Substitutions in a Three-Helix Minibinder Against a Bacterial Cyclophilin-Like Domain

The target is a cyclophilin-like domain-containing protein from Bacteria, possibly one domain of a longer protein. The binder is a minibinder of 82 residues. Everything said here about binding rests on computed structures and computed rankings, not on measurements.

Target sequence: MKIQIKAKDAVLTATLSDSEAACDFASLLPLPLTMNDLFRREKYAHLPRAISEGGKRTHTYEVGDIAYWPPGPDVAIFYRHDGQRIPQPGIVVLGRIDSGVDVFDVPGSTSVTIALISGAQGRR

Starting binder sequence: MSERERREAAEELAELARKAIRRMPPEKAADVLERVEEALEGDDPEALRDLLFEIYRDVNGKENKDEEDEEVLEEIREALEQ

Here is the predicted structure of the unmutated complex.
């Protein structure tokens, strides 16, 4: 499943996993978010509701990962690796940016709109 | 770490967490406070550090942070960096 992430100066694509968490995240789209910066490594934003945690849970991440932080409940996009682990309860992997994630390597908040690509996905 | 050292570390981290919880969105504060008290009762400084990270994210995510919010964020950052 492909999604679009539209930022002020760029439009990125990402590939979501097949997990229950990723499917439930997709059900929230389209989603306008103001994403805050955390530790110069990730942008994150509060989701309008908790989603399924059915998926790969991990305490590590890679540059380009899109993940769910259940306590927020938050979506996060990791754009730089700082060598730190994610504490309990960890993150649930939702997907990965296809290319161009470094557009998020800027200070402060970033406004995005996240949407499904090929919008007739519910017909499948 | 000795039992006394674990308890003293947990007490210090819990004090900071209680201070920082006052800056959180109120809908989350009660649940987080309960978990802070549970971790303190268990003399568990590692659990308290994880809770401070959670608190940090929620305070850092506020739209209109004031000076007290920024003070708490700096204190948590220092505690997590050792």

The target site combines strands (N36, D37, L38, R41, E42, Y44, H46, W69, D74) with loops (F39, P71, G72, D82, Q84, I86, P87, Q88). It offers a nonpolar surface around L38, F39, W69 and P87, two acids at E42 and D74, and backbone groups open to hydrogen bonding. In the starting model, binder helix 3 supplies most of the contacts: D50, F53, E54, Y56, R57 and N60. K28 reaches over from helix 2.

Each mutant below is built on the parent sequence, meaning the best design so far. A mutant that ranks higher becomes the new parent; otherwise the parent stays as it is.

1. The mutant K28R/F53E/N60Q changes three contact residues. In the parent sequence, the K28 side chain hydrogen-bonds to the backbone of target P71 and G72, F53 packs against L38, F39, W69 and P87, and N60 hydrogen-bonds to Y44 and to the backbone of D37. How does the mutant rank?
Prediction: It ranks far lower. None of the three new side chains is placed dependably, so their contacts cannot be read. A likely contributor is F53E, which puts a charge where a nonpolar ring met a nonpolar surface, but the three substitutions are not separated.

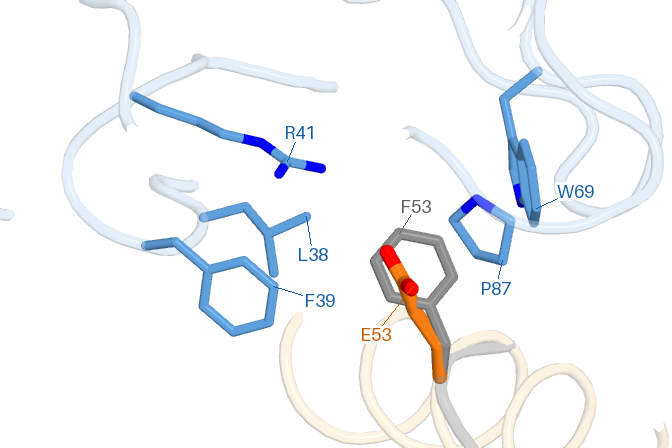
Close-up of F53E laid onto the parent's pose, with target residues L38, F39, R41, W69 and P87; the old side chain is gray, the new one orange and the target blue. Dashes in these pictures mark polar contacts in a single prediction; the text counts only contacts that most of the models share.

2. The mutant D50L/G61Y works at two points on helix 3. D50 rests against target P87, while G61, with no side chain, only grazes N36 and Y44. Do a leucine and a tyrosine suit these places?
Prediction: By the score, the mutant is far inferior. Neither L50 nor Y61 has a reliable position in the model. Both are larger than the residues they replace, so crowding is a plausible cause, though the pair cannot be split into its parts.

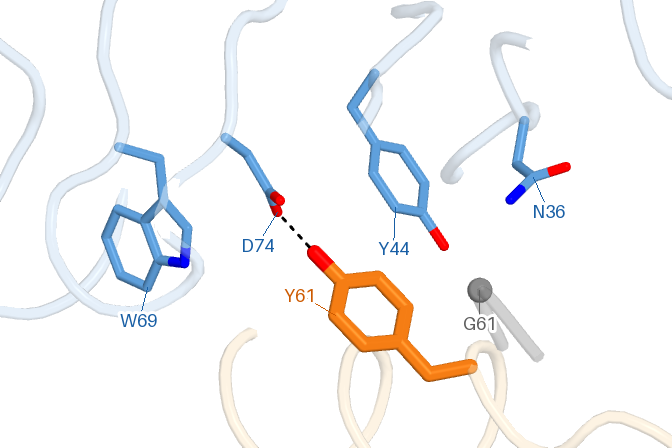
Close-up of G61Y, with target residues N36, Y44, W69 and D74.

3. The mutant R57H/D58Y/G61W alters the later part of helix 3. R57 packs on L38, Y44 and W69, forms salt bridges with target acids E42 and D74, and hydrogen-bonds to Y44 through its own backbone. D58 has no steady contact, and G61 lightly touches N36 and Y44. Where does the mutant stand against the parent sequence?
Prediction: Far lower. The model settles on no trustworthy placement for H57, Y58 or W61. Histidine is shorter than arginine and usually carries little positive charge, which may weaken the pairing with E42 and D74; the two large aromatic residues could matter as well.

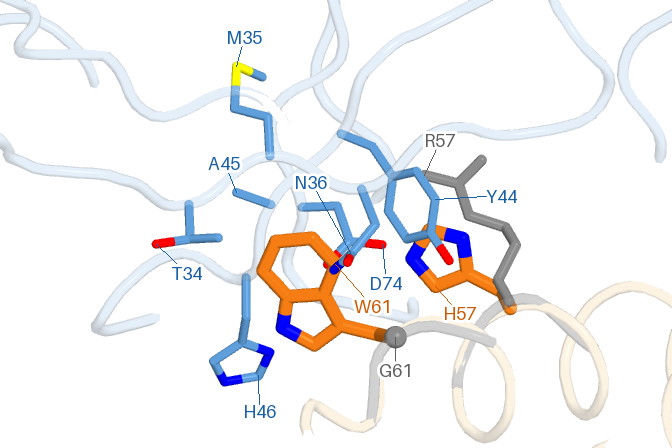
Close-up of R57H and G61W laid onto the parent's pose, with target residues T34, M35, N36, Y44, A45, H46 and D74.

4. The mutant K28H is a single substitution on helix 2. K28 uses its side chain to hydrogen-bond to the backbone of P71 and G72. Can histidine take over?
Prediction: The mutant is inferior by the score, by a plain margin rather than a large one. H28 makes only slight contact with H46 and G72, and the hydrogen bonds are gone. Histidine's shorter reach probably explains the loss.

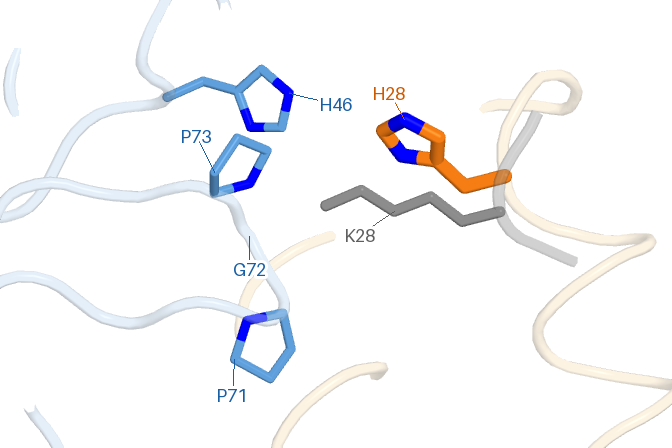
Close-up of K28H, with target residues H46, P71, G72 and P73.

5. The mutant D50L/R57Q/D58S removes three charges from helix 3. D50 packs on P87; R57 packs on L38, Y44 and W69 and pairs with E42 and D74, with its backbone bonded to Y44; D58 has no steady partner. What follows from the change?
Prediction: The mutant ranks far lower, and all three new residues lack a dependable pose. Glutamine is polar but uncharged, so it cannot form arginine's salt bridges. That is a likely part of the problem, not a proven one, since D50L and D58S came with it.

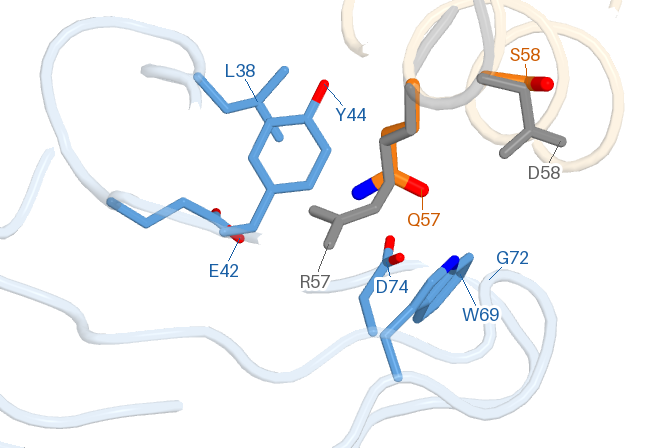
Close-up of R57Q and D58S laid onto the parent's pose, with target residues L38, E42, Y44, W69, G72 and D74.

6. The mutant F53Y/N60D makes two small changes in shape. F53 covers L38, F39, W69 and P87; N60 hydrogen-bonds to Y44 and to the backbone of D37. Is the parent sequence matched, passed or not reached?
Prediction: Not reached, and by a large margin. Neither Y53 nor D60 is modelled with confidence. N60D introduces a negative charge close to target D37, so repulsion is possible, but this mutant alone cannot say which substitution does the harm.

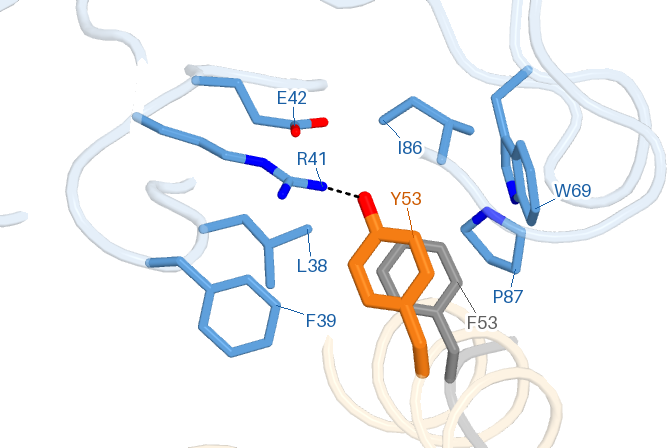
Close-up of F53Y, with target residues L38, F39, R41, E42, W69, I86 and P87.

7. The mutant D58E/G61A makes two modest changes on helix 3. D58 has no steady contact with the target, and G61 brushes N36 and Y44. Does lengthening one side chain and adding a methyl group at the other position alter the ranking?
Prediction: The mutant ranks far higher and becomes the new parent sequence. E58 now lightly touches H46, P71 and G72, and A61 lightly touches N36, Y44 and H46. K28 loses its hydrogen bond to the backbone of P71 but keeps the one to G72. The longer acid and the small methyl group may each add a little contact; the credit cannot be divided between them.

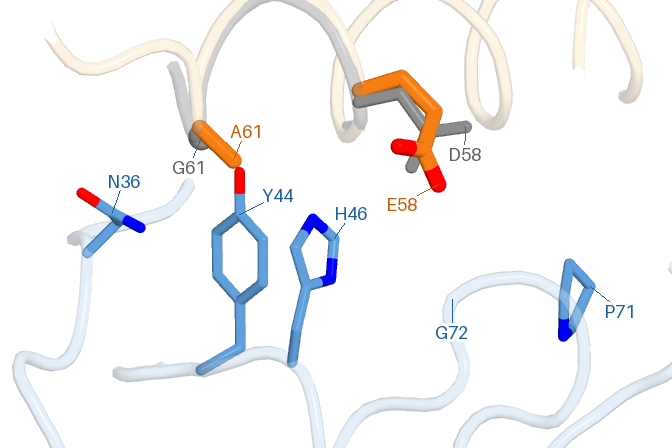
Close-up of G61A and D58E, with target residues N36, Y44, H46, P71 and G72.

8. The mutant D50L/F53L, built on the E58/A61 parent, places two leucines on helix 3. D50 packs on P87, and F53 packs on L38, F39, W69 and P87. Will leucine serve at both positions?
Prediction: The score puts this mutant far below its parent. Neither leucine is positioned reliably. Leucine is nonpolar like phenylalanine but has no aromatic ring, which may leave the surface less well covered; D50L is an equally open suspect.

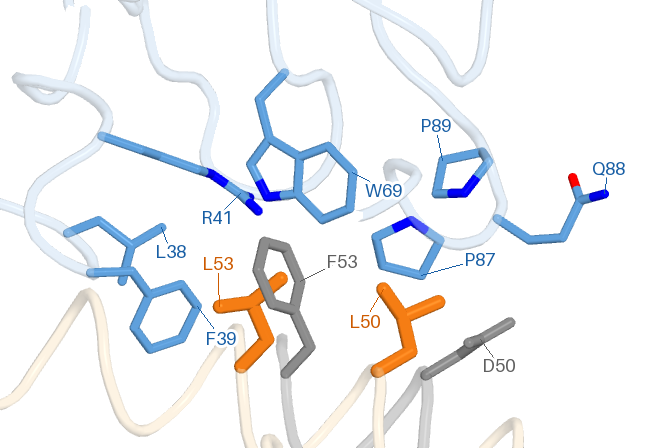
Close-up of F53L and D50L, with target residues L38, F39, R41, W69, P87, Q88 and P89.

9. The mutant A61T changes one residue. A61 makes light contact with N36, Y44 and H46. What does a slightly larger, polar side chain do here?
Prediction: It makes the mutant far inferior by the score. T61 does pack against H46, so the listed contacts do not explain the fall. The added bulk may be poorly tolerated at this spot, but that is only an inference.

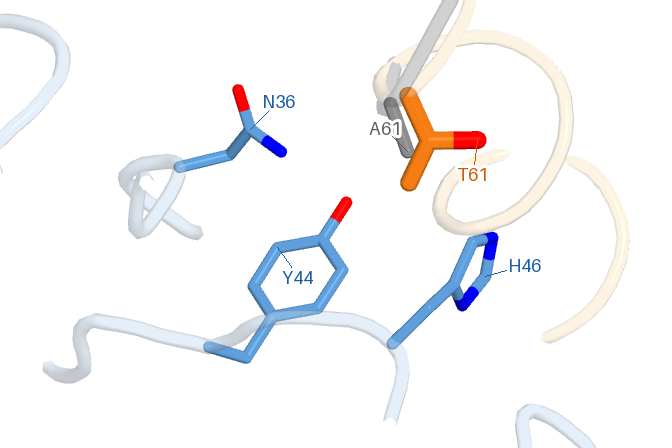
Close-up of A61T, with target residues N36, Y44 and H46.

10. The mutant D50Y tests position 50 by itself. D50 is a short acid resting against P87. Might an aromatic ring do better beside a proline?
Prediction: No; the mutant ranks far lower, and Y50 has no dependable position. Because nothing else changes, the drop belongs to this substitution. Tyrosine is much larger than aspartate, so lack of room is a reasonable guess.

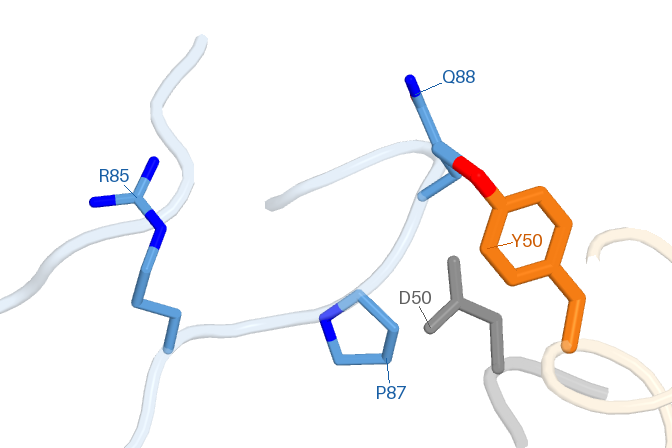
Close-up of D50Y, with target residues R85, P87 and Q88.

11. The mutant F53L/A61V trades a ring for a branched chain and enlarges the alanine. F53 packs on L38, F39, W69 and P87, while A61 lightly touches N36, Y44 and H46. Does the interface hold its rank?
Prediction: It falls far below the parent sequence. L53 still packs on L38, F39 and P87 but loses W69. V61 packs on Y44 and H46, and binder L80 gains contact with F39, yet E54 loses P71 and R57 comes near the like-charged R41. The lost aromatic contact with W69 may count for much of this, though A61V could be just as costly.

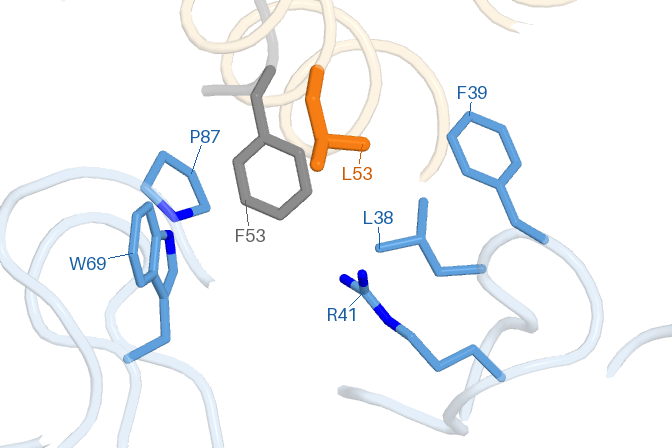
Close-up of F53L, with target residues L38, F39, R41, W69 and P87.

12. The mutant D50E/R57K keeps the charge sign at both positions. D50 packs on P87; R57 packs on L38, Y44 and W69, pairs with E42 and D74, and bonds to Y44 through its backbone. Is conserving charge enough?
Prediction: Not in this pair, which is far inferior by the score. The poses of E50 and K57 are both uncertain. The result suggests that size and shape matter alongside charge, without showing at which of the two positions.

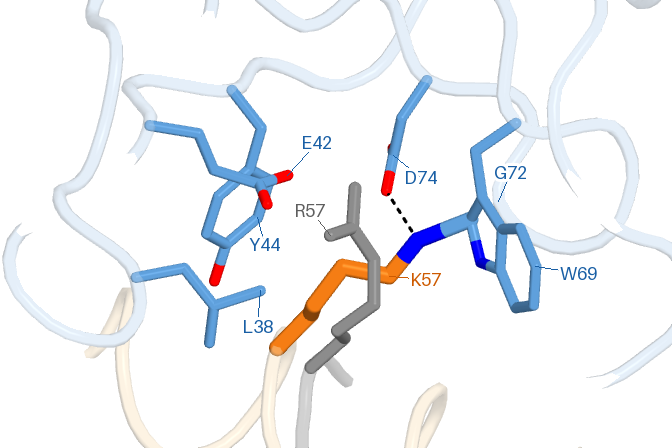
Close-up of R57K, with target residues L38, E42, Y44, W69, G72 and D74.

13. The mutant Y56G removes a whole side chain. Y56 packs on target L38 and F39. How much does the ranking depend on it?
Prediction: A great deal, since the mutant ranks far lower. G56 keeps no steady contact with the target. The simplest reading is that the nonpolar contact made by the tyrosine ring is lost, and glycine has nothing to replace it.

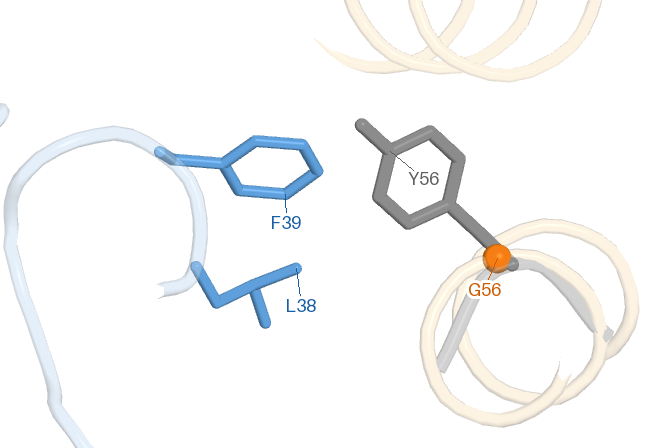
Close-up of Y56G, with target residues L38 and F39.

14. The mutant E81N lies in the loop near the end of the chain, where E81 has no steady contact with the target. Can a substitution away from the interface shift the ranking?
Prediction: It can, and the mutant is superior by a plain margin, so E81N joins the parent sequence. N81 has no steady target contact either. The contacts therefore leave the gain unexplained.

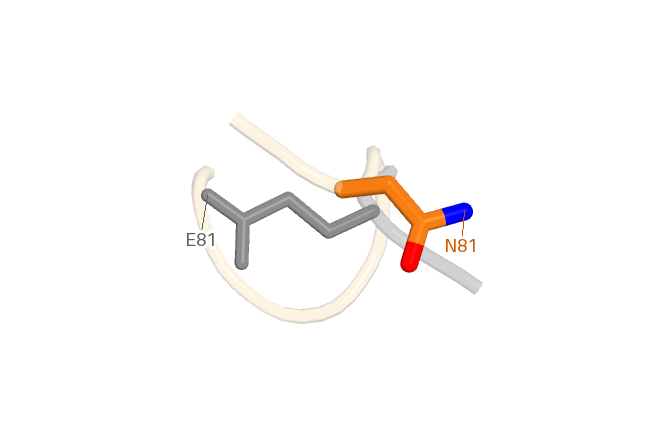
Close-up of E81N, with no target residue close enough to be drawn.

15. The mutant R57H isolates a substitution seen earlier in company. R57 packs on L38, Y44 and W69, forms salt bridges with E42 and D74, and contributes a backbone hydrogen bond to Y44. Does histidine alone preserve the rank?
Prediction: The mutant drops far below its parent, and H57 cannot be placed with confidence. Here the loss does belong to R57H. Histidine's shorter side chain and weaker positive charge probably suit the two target acids poorly.

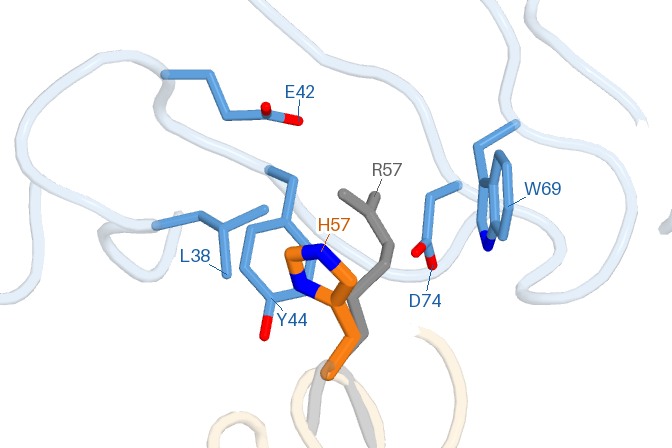
Close-up of R57H laid onto the parent's pose, with target residues L38, E42, Y44, W69 and D74.

16. The mutant E63P sits in the loop that follows helix 3, where E63 has no steady contact with the target. Does a rigid, uncharged proline matter there?
Prediction: Hardly at all; the two sequences rank about level, and the parent is kept without E63P. P63 also lacks a steady target contact, which fits the lack of change.

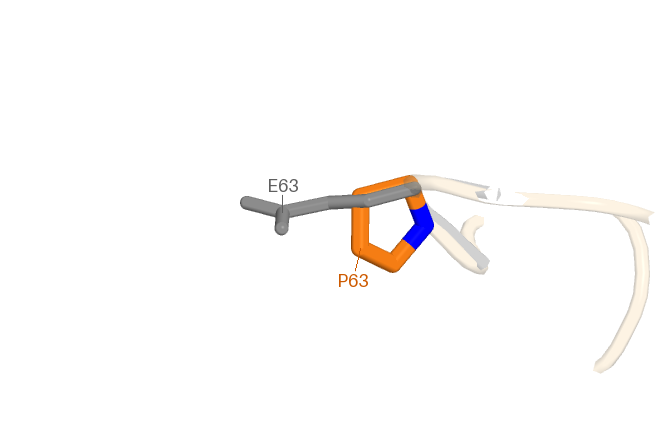
Close-up of E63P, with no target residue close enough to be drawn.

17. The mutant F53T/N60R/Q82E alters three contacts. F53 packs on L38, F39, W69 and P87, N60 hydrogen-bonds to Y44 and the backbone of D37, and Q82, in the end loop, packs on F39. Where does it rank?
Prediction: Far lower than the parent sequence, with no trustworthy pose for T53, R60 or E82. Threonine is small and partly polar, so it probably covers the nonpolar surface poorly, but the other two substitutions may share the blame.

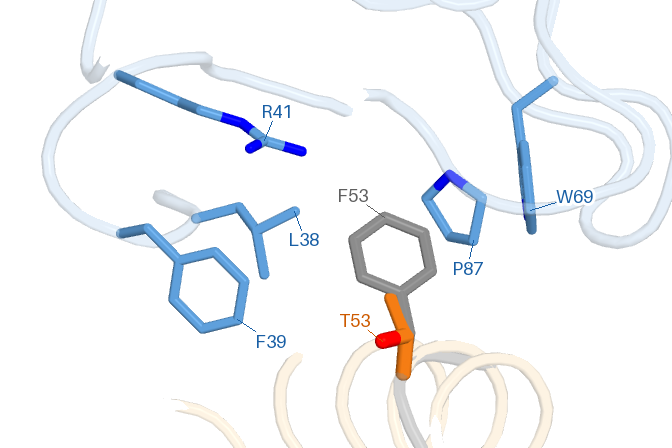
Close-up of F53T laid onto the parent's pose, with target residues L38, F39, R41, W69 and P87.

18. The mutant Y56V/R57K/Q82V again joins three changes. Y56 packs on L38 and F39, Q82 packs on F39, and R57 packs on L38, Y44 and W69 while pairing with E42 and D74 and bonding to Y44 through its backbone. Can smaller nonpolar residues and a lysine stand in?
Prediction: The mutant is far inferior by the score, and none of the new side chains has a settled position. Valine lacks tyrosine's aromatic ring, which may thin the cover over L38 and F39. The separate effects remain unknown.

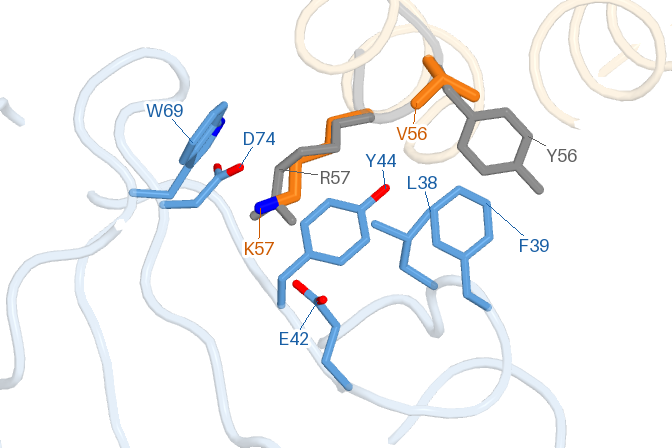
Close-up of R57K and Y56V, with target residues L38, F39, E42, Y44, W69 and D74.

19. The mutant D43G/F53Y/V59I touches the interface at one position. F53 packs on L38, F39, W69 and P87; D43, in a loop, and V59, on helix 3, have no steady target contact. How does this combination compare?
Prediction: It ranks higher by a plain margin and replaces the parent sequence. Y53 keeps all four packing contacts and adds a hydrogen bond to R41, while G43 and I59 still lack steady contacts. The tyrosine's added polar group is a plausible source of the gain, but D43G and V59I are not ruled out.

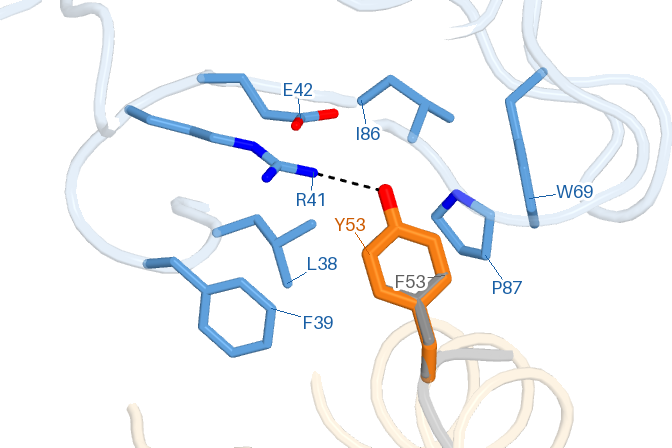
Close-up of F53Y, with target residues L38, F39, R41, E42, W69, I86 and P87.

The overall best design is this last mutant, which carries D43G, F53Y, D58E, V59I, G61A and E81N and ranks far higher than the starting sequence.

Final binder sequence: MSERERREAAEELAELARKAIRRMPPEKAADVLERVEEALEGGDPEALRDLLYEIYREINAKENKDEEDEEVLEEIREALNQ

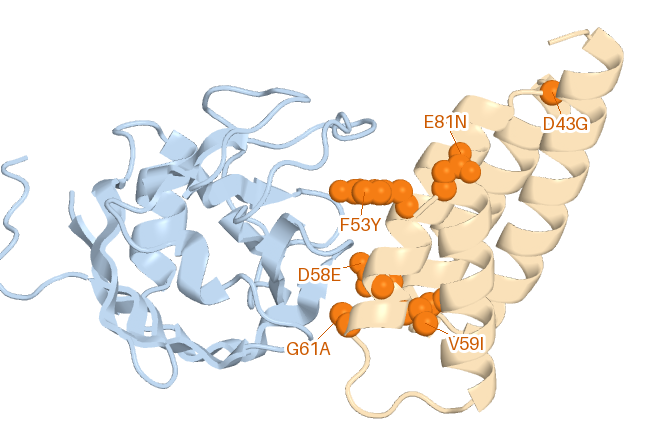
The whole final complex, with the target pale blue, the binder pale orange, and the side chains that differ from the start shown as orange spheres.

What does this target want from a binder? The predictions favor a helix that sets aromatic residues on the nonpolar surface and a positive charge beside the acids. At position 53, the ring of phenylalanine or tyrosine covers L38, F39, W69 and P87. Glutamate, leucine and threonine all appear in far lower-ranked mutants, though always with other substitutions, and tyrosine itself fails once beside N60D. At position 56, tyrosine is favored over L38 and F39; removing it with glycine alone is costly.

Position 57 favors arginine, which packs on L38, Y44 and W69 and pairs with E42 and D74. Histidine fails there by itself; glutamine and lysine fail only in combinations. Position 28 favors lysine, long enough to hydrogen-bond to the backbone of G72. Histidine is worse, and arginine is untested alone. Asparagine at 60 bonds to Y44 and the backbone of D37, and every mutant that changes it ranks far lower, but never with that change isolated. The same caution covers glutamine at 82, beside F39.

Size deserves care at two places. Position 50 favors the short aspartate near P87: tyrosine fails alone, and leucine and glutamate fail in company. Position 61 favors alanine: threonine fails alone, and tyrosine, tryptophan and valine fail in combinations. Glutamate at 58, which hydrogen-bonds to H46 in the final model, arrives together with that alanine, so their merits remain joined. Finally, E81N shows that a residue without target contacts can still move the predicted ranking, for reasons the contacts do not reveal.